The binder covers a surface of PBS lyase from Archangiaceae made mostly of strands, where nonpolar side chains lie among charged ones, bordered by loops and part of a helix. The binder is a nanobody with recognition loops CDR1, CDR2 and CDR3. All structures and binding effects here come from computation and may be mistaken.

Target: MRHSVKRCALSLIALLSWGAASTTLAQVDSRTASLSRQLGQGMEPGARSRAASGLGASDDPEALGPLCEGLKDTSEQVRAAAAQALGVLKEVAGVECLKARKGEPDSAARAAILASLKTLQSLKEQPPRFYVQLVDVKDRTGQLSPEVLRFTEARMRRKLSQMGAMVAPVRENKAAAQGVLRKYGVRGFRLQAEIHDTESGGLQVTMACISYPDQTLLGDVELHAAGAKPEDLLKVLAPRIIEEAADTFEWDT

Starting nanobody: QVQLVESGGGSVQAGGSLRLSCAASGSTLSRYNMAWFRQAPGKGREGVAVILADPFYADAVKGRFTISQDNAKNTLYLQMNSLKPEDTAMYYCAALRASGRRNPLDNTSSVAYWGQGTQVTVSS

Computed backbone of the complex, before any changes:
């Protein structure tokens, strides 16, 4: 028997704590996928513009690609909406596609591009609060697709960025890393996440926190959730495990 | 129920090698992070190695010991090379909960399950 979600009666926690029931989205595209299709394939510029705005408001890093493609739309209204949505999404990687859009002929779309570039470049230029090397997520369940893992990593990176982290390169010598720490007066961390299945049919995410660049293991934290598809559980767990690590290891000190 | 059974212990002269194995029940390796601890006579249990996403080692064994696991065989390993008399101890396989703000090798509070142990004796 599948549990239905009562709009007015259920909290977010109740949805995550109940059985294997997936919500009404189990066999349909995700919200981001639906909006991306509308932006790419919608017949009317108004509908495409509303889809772009919805993607910007989604707080979903998966919206970045479709919005960058929207900058190439035949409709100036859609190009302007996509540009504005990139600024609302606040994914700093959007600077690249906004910069690539040179020679925009429409003044409103050009103004939206410049405004969003200003917003994202200001975010990029804020002094960092931490220096973080995020290692690729390890799947111990053996059942997650590479795409689910990539999106889980993207959500972790987004949360780190929102907290003011500067991301370290995957390869970096110790002296270079120490130079960054001295320049900004920040601490460095290496983060290693693993995903485990649980006896209840849910997922557990663990995250080891390592002092960087000296590579001293500081400890690890874990969170678990059940009652939805793995990819939906990870949408919640990915940002939460970053918060749990930050709290536990007192990154703000 | 989690069951952990160590094997591969024994006596060896200094400079020798041993490989310890830990047979784990069911889905233990997919559900827990695994570690080796040891207890020398008259001392408390101390962490030797843990396998998280990467392996981590106690300073006393870095470069000499290697932790690994084979999920298909449900088996955790400890390869011990260049053994010293100071390595003489009972070696325990352990399945861990998250340690929180403490290195899991620095205490036993994060251990959810212990094996029965296997003795390693290194003579001079």
């Amino acid at each position: 028997m599948r549990h239905s979600v009562k709009r007015c009666a259920l909290s977010l926690i109740a949805l995550l704590s109940w059985g294997a029931a997936s919500t009404t989205l189990a066999q349909v595209d995700s919200r981001t996928a639906s909006l991306s299709r509308q932006l790419g394939q919608g017949m009317e510029p108004g509908a495409r513009s509303r889809a772009a705005s919805g993607l910007g408001a989604s707080d979903d890093p998966e919206a970045l690609g479709p919005l960058c493609e929207g900058l190439k739309d035949t409709s100036e209204q859609v190009r302007a909406a996509a540009a504005q949505a990139l600024g609302v999404l606040k994914e700093v990687a959007g600077v690249e596609c906004l910069k690539a859009r040179k020679g925009e002929p429409d003044s409103a779309a050009r103004a939206a591009i410049l405004a969003s570039l200003k917003t994202l470049q200001s975010l990029k230029e804020q002094p960092p609060r931490f220096y973080v090397q995020l290692v690729d997520v390890k799947d111990r369940t053996g059942q997650l697709s590479p795409e689910v893992l990539r999106f889980t990593e993207a959500r972790m990176r987004r949360k780190l960025s929102q907290m003011g982290a500067m991301v370290a390169p995957v390869r970096e010598n110790k002296a270079a890393a120490q130079g960054v720490l001295r320049k900004y007066g920040v601490r460095g961390f290496r983060l290693q996440a693993e995903i485990h299945d649980t006896e209840s049919g849910g997922l557990q995410v663990t995250m080891a926190c390592i002092s960087y660049p000296d590579q001293t293991l500081l400890g690890d934290v874990e969170l678990h959730a059940a009652g939805a598809k793995p990819e939906d559980l990870l949408k919640v767990l990915a940002p939460r495990i970053i918060e749990e690590a930050a709290d536990t290891f007192e990154w703000d000190t | 129920q989690v069951q952990l059974v160590e094997s591969g212990g024994g006596s060896v002269q200094a400079g020798g090698s041993l490989r310890l194995s830990c047979a784990a029940s069911g889905s233990t390796l997919s559900r827990y992070n695994m570690a080796w601890f040891r207890q020398a006579p008259g001392k408390g249990r101390e962490g030797v190695a843990v396998i998280l996403a990467d392996p981590f080692y106690a300073d006393a064994v870095k470069g000499r010991f290697t932790i690994s696991q084979d999920n298909a065989k449900n088996t955790l390993y400890l390869q011990m090379n260049s053994l010293k008399p100071e390595d003489t101890a009972m070696y325990y396989c352990a399945a861990l909960r998250a340690s929180g703000r403490r290195n899991p090798l620095d205490n036993t509070s994060s251990v959810a399950y212990w094996g029965q142990g296997t003795q390693v004796t290194v003579s001079s």

Numbering is sequential along each chain, not by an antibody scheme. Every mutation is in the nanobody, and each mutant is made from and compared with the current lead, initially the starting design.

## Position 104

What does lysine in place of Pro104 do?

Prediction: Binding is greatly reduced. This CDR3 proline rests against target Leu217, and the mutant has no reliable pose. A flexible, charged chain probably substitutes poorly for a rigid, nonpolar ring.

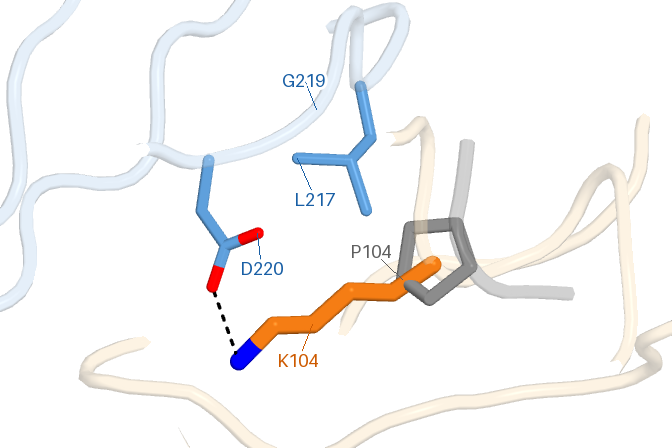
Lysine in place of Pro104 near target Leu217, with the old side chain gray, the new one orange and target residues blue. Each close-up shows one of several predicted models, with close polar atoms joined by dashes; the text goes by what most predictions agree on, which may be fewer bonds.

## Positions 33, 52 and 101

What about methionine in place of Asn33, glutamine in place of Leu52 and tyrosine in place of Arg101?

Prediction: Binding falls sharply, with no dependable pose. Asn33 only grazes the target, but Leu52 covers target Ala208 and Leu217, and Arg101 forms a salt bridge with target Glu250. Losing either contact could matter.

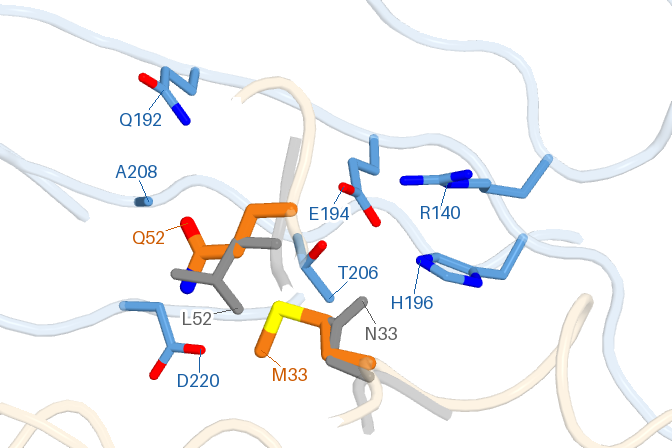
Glutamine 52 and methionine 33 near target Arg140, Glu194 and Ala208.

## Position 53

How does isoleucine in place of Ala53 fare?

Prediction: Binding improves, making this the current lead. The larger CDR2 side chain keeps alanine's packing against target Gln192 and Glu194 and also lies against target Lys138. Nearby hydrogen bonds rearrange, but the gain plausibly comes from covering the carbon stems of these polar residues.

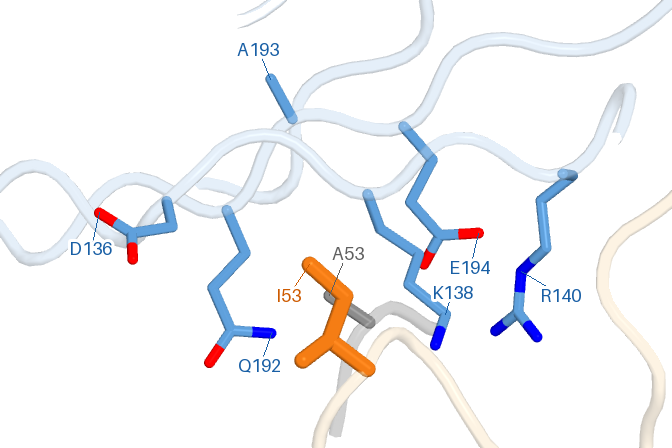
Isoleucine in place of Ala53 beside target Lys138, Gln192 and Glu194.

## Positions 53 and 54

What follows from alanine in place of Ile53 and glutamate in place of Asp54?

Prediction: Binding is much reduced. Glu54 preserves the salt bridge to target Arg190 and adds a hydrogen bond to target Gln192, while Ala53 gives up the packing against target Lys138. The mutations' separate effects are unresolved.

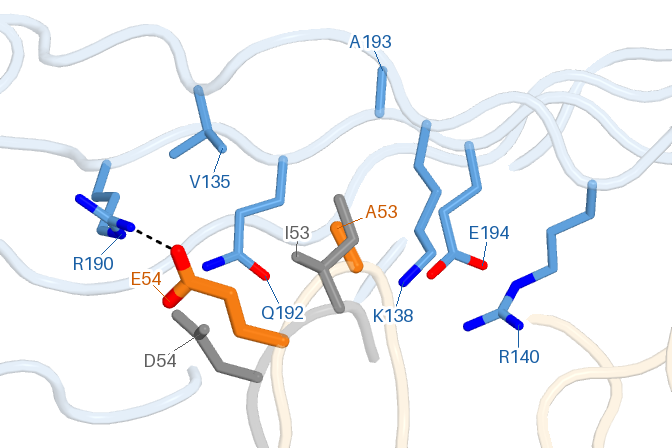
Alanine 53 and glutamate 54 near target Lys138, Arg190 and Gln192.

## Positions 30, 97 and 100

What happens with aspartate in place of Ser30, glycine in place of Arg97 and leucine in place of Gly100?

Prediction: A large reduction in binding results, and the pose shifts. Ser30's hydrogen bonds to target His196 and Asp197 give way to a backbone bond with target Arg140. Arg97's faint contact disappears, as does Gly100's backbone pairing with target Asp220. Charge repulsion at 30 or crowding at 100 could contribute.

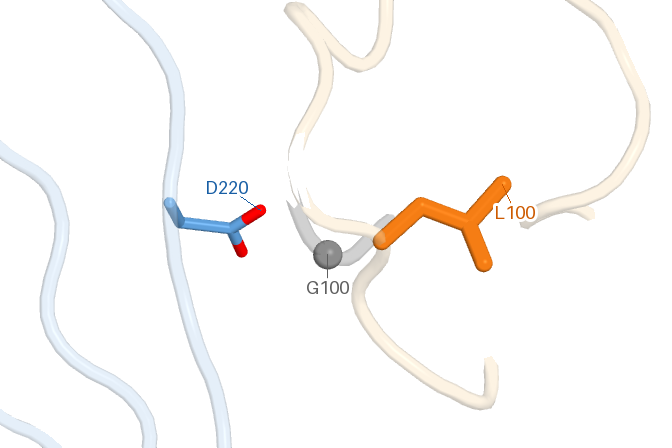
Leucine in place of Gly100 near target Asp220, with the old binder laid onto the new pose.

## Position 98

What does serine in place of Ala98 change?

Prediction: Binding drops steeply. In CDR3, alanine fits against target Asp220, Val221 and Glu222. Serine loses the Asp220 contact and a backbone hydrogen bond to Glu222, suggesting a looser fit in this lead.

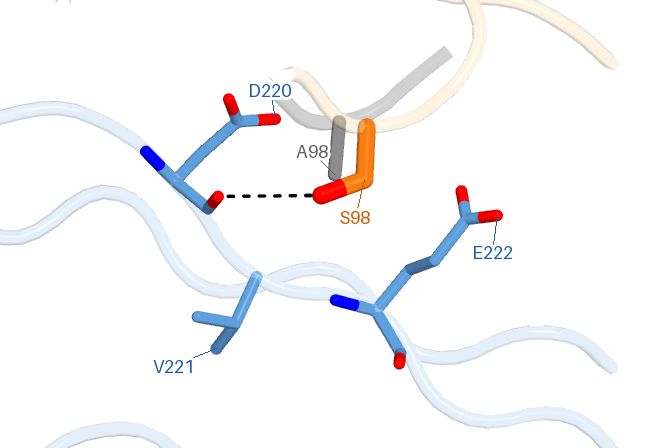
Serine in place of Ala98 beside target Asp220, Val221 and Glu222.

## Positions 99 and 104

And arginine in place of Ser99 with histidine in place of Pro104?

Prediction: Binding is strongly reduced, and no trustworthy pose emerges. Ser99 hydrogen-bonds to target Asp220, and Pro104 meets target Leu217. Although arginine complements aspartate's charge, either bulkier replacement might unsettle CDR3.

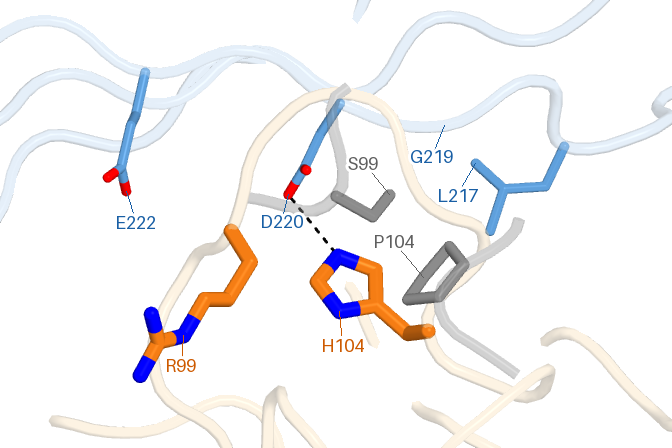
Arginine 99 and histidine 104 near target Leu217 and Asp220.

## Positions 52, 54 and 98

What comes of phenylalanine in place of Leu52, glutamate in place of Asp54 and serine in place of Ala98?

Prediction: Binding is improved, and all three mutations enter the current lead. Phe52 covers target Ala208 and Leu217, as leucine does, and also reaches target Asp220. Glu54 holds target Arg190 and gains a hydrogen bond to target Gln192. Ser98 now keeps its contact with target Asp220. The mutations at 54 and 98 both appear in earlier losing mutants, so their context seems to matter.

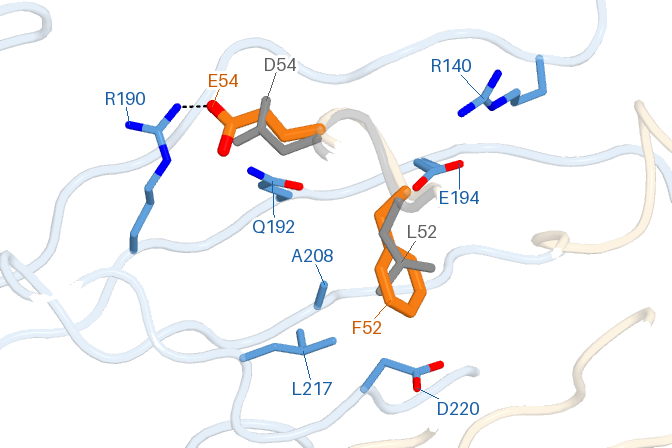
Phenylalanine 52 and glutamate 54 near target Arg190, Gln192, Ala208 and Leu217.

## Position 101

What is the effect of proline in place of Arg101?

Prediction: Improved binding makes this the current lead. Proline gives up the salt bridge to target Glu250 but stays against target Thr248 and Phe249 on the helix. Contacts alone do not explain the gain; the ring may stiffen CDR3 in a useful shape.

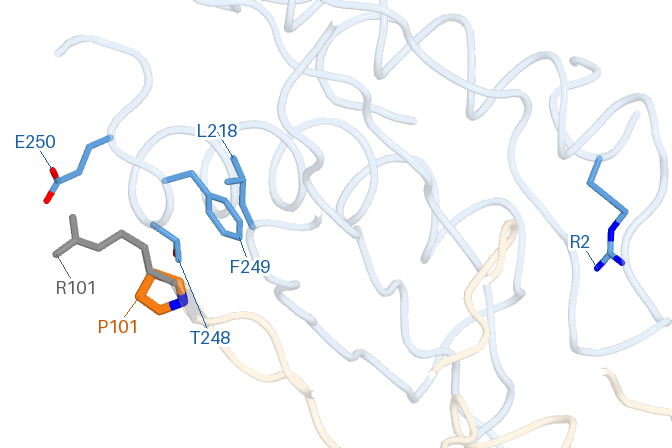
Proline in place of Arg101 near target Thr248, Phe249 and Glu250.

## Position 33

How about lysine in place of Asn33?

Prediction: Binding is essentially unchanged, so Asn33 stays in CDR1. Lysine replaces a hydrogen bond to target Glu194 with salt bridges to target Glu194 and Asp220 and a hydrogen bond to target Thr206. Meanwhile, binder Ile53 and Glu54 lose backbone bonds to target Gln192, perhaps cancelling the benefit.

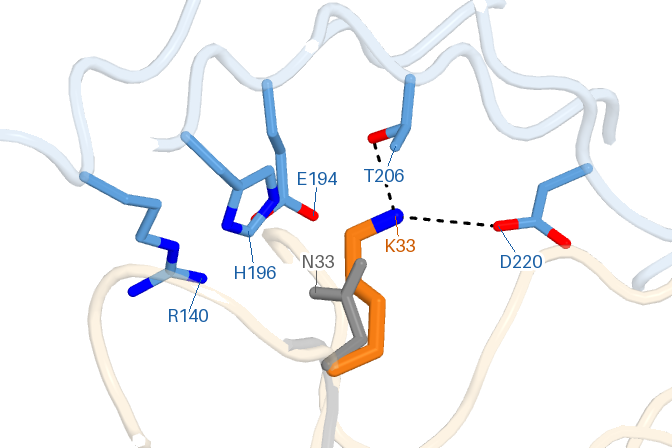
Lysine in place of Asn33 near target Glu194, Thr206 and Asp220.

## Position 98

What results from leucine in place of Ser98?

Prediction: Binding is heavily reduced, leaving the pose uncertain. Serine sits close against target Asp220, Val221 and Glu222, where leucine probably lacks room.

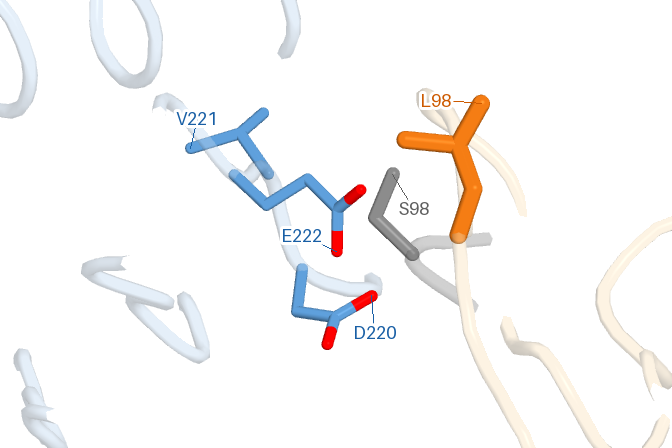
Leucine in place of Ser98 beside target Asp220, Val221 and Glu222.

## Positions 32, 33 and 104

What about leucine in place of Tyr32, arginine in place of Asn33 and leucine in place of Pro104?

Prediction: Binding declines greatly, without a credible pose. In the lead, Tyr32 brushes target His196, Asn33 bonds to target Glu194, and Pro104 touches target Leu217. Every mutant replacing Pro104 fares badly, though its share here cannot be separated.

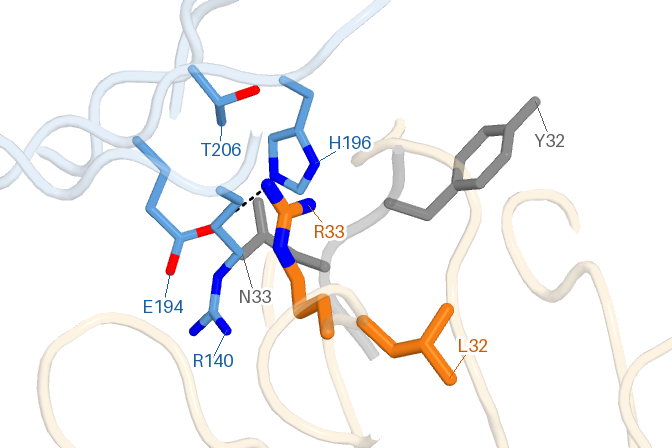
Leucine 32 and arginine 33 near target Glu194 and His196.

## Positions 108 and 109

What do proline in place of Thr108 and glycine in place of Ser109 do?

Prediction: Binding improves, and the pair joins the current lead. Neither CDR3 position makes lasting target contact, before or after. Elsewhere, binder Ser30 gains backbone pairing with target Asp197, while binder Ser99 loses its side-chain hydrogen bonding. An indirect effect on loop shape is plausible.

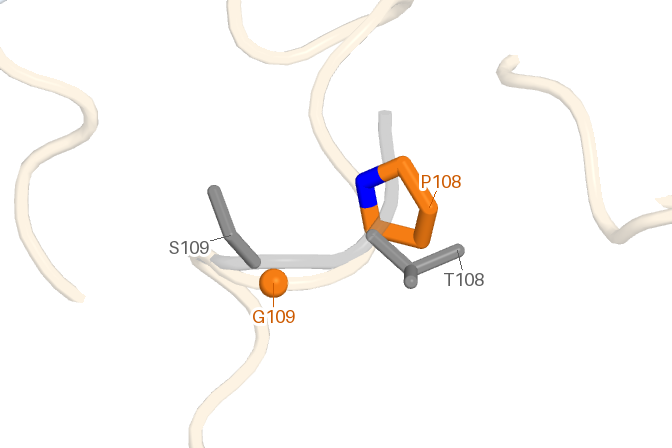
Proline 108 and glycine 109, with no target residue close enough to draw.

## Positions 32 and 52

How do glutamate in place of Tyr32 and glutamate in place of Phe52 fare?

Prediction: Binding is far weaker, and no reliable pose is found. In this lead Tyr32 hydrogen-bonds to target Glu199, while Phe52 covers a nonpolar patch beside target Asp220. Both new negative charges may be repelled.

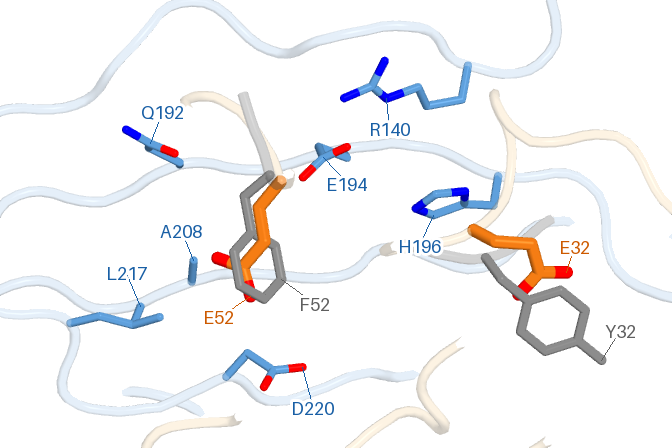
Glutamates 32 and 52 near target His196, Leu217 and Asp220, with the mutant laid onto the earlier pose.

## Position 113

What happens with glycine in place of Tyr113?

Prediction: Binding stays about the same, and the lead keeps Tyr113. This CDR3 ring only skims target Glu199, so glycine appears to lose little by making no contact.

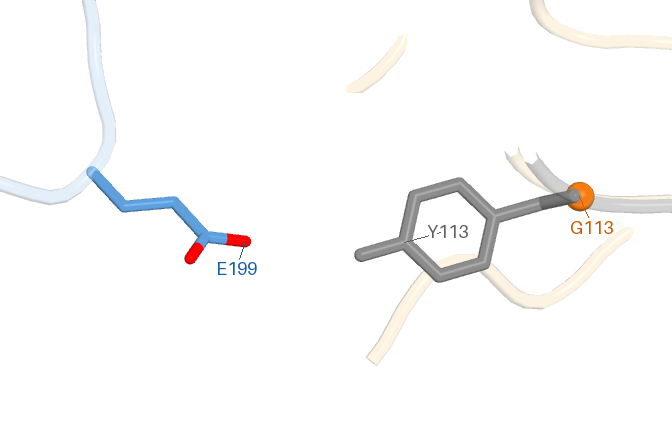
Glycine in place of Tyr113 near target Glu199.

## Position 52

What does leucine in place of Phe52 do?

Prediction: Binding is reduced. Leucine still meets target Leu217 but no longer reaches target Ala208 or Asp220, and neighbouring backbone bonds to target Gln192 disappear. This single reversal suggests that the broad ring fills the site better.

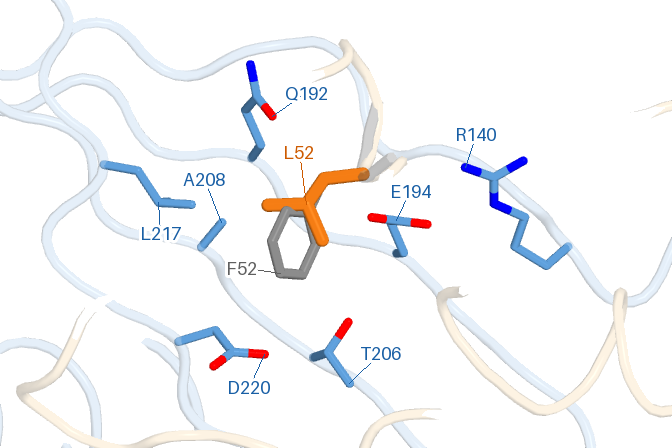
Leucine in place of Phe52 near target Ala208, Leu217 and Asp220.

## Position 99

What follows from asparagine in place of Ser99?

Prediction: Binding is greatly reduced. The backbone hydrogen bond to target Asp220 survives, while binder Ser98 trades packing against that residue for a bond to its backbone. These small shifts hardly explain so large a drop, though space may be tight.

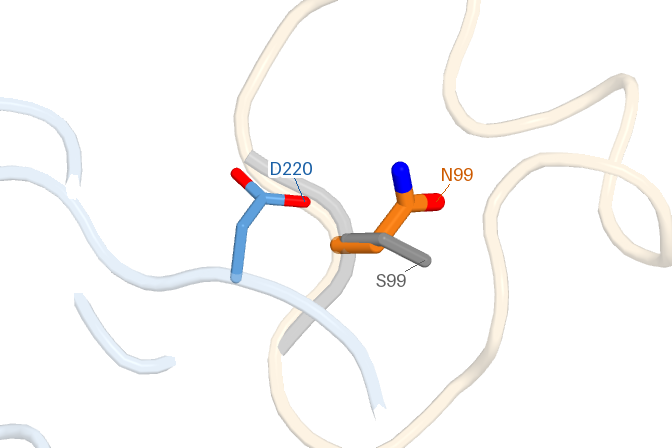
Asparagine in place of Ser99 beside target Asp220.

## What the target wants

The best design carries Phe52, Ile53, Glu54, Ser98, Pro101, Pro108 and Gly109. Its modelled interface is confident, and its predicted binding is much improved over the start.

Final nanobody: QVQLVESGGGSVQAGGSLRLSCAASGSTLSRYNMAWFRQAPGKGREGVAVIFIEPFYADAVKGRFTISQDNAKNTLYLQMNSLKPEDTAMYYCAALRSSGPRNPLDNPGSVAYWGQGTQVTVSS

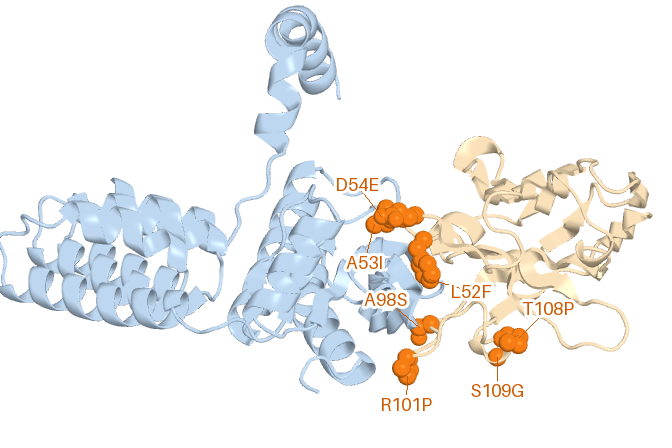
The final complex, with the target pale blue, the binder pale orange and side chains that differ from the start as orange spheres.

In CDR2, the predictions favor an aromatic ring at 52 over target Ala208 and Leu217, a branched nonpolar side chain at 53 against target Lys138, and an acid at 54 facing target Arg190. In CDR1, they retain polar Ser30, Tyr32 and Asn33 along target Glu194 to Glu199.

In CDR3, they favor small residues at 98 to 100, where the backbone bonds to the target strand around Asp220. Proline suits 101 by the helix and 104 against target Leu217, and Pro108 with Gly109 helps from outside the interface.

The predictions discourage bulk at 98 and 99, replacing Pro104 and, less certainly, polar residues at 52. Extra salt bridges alone do not ensure better predicted binding.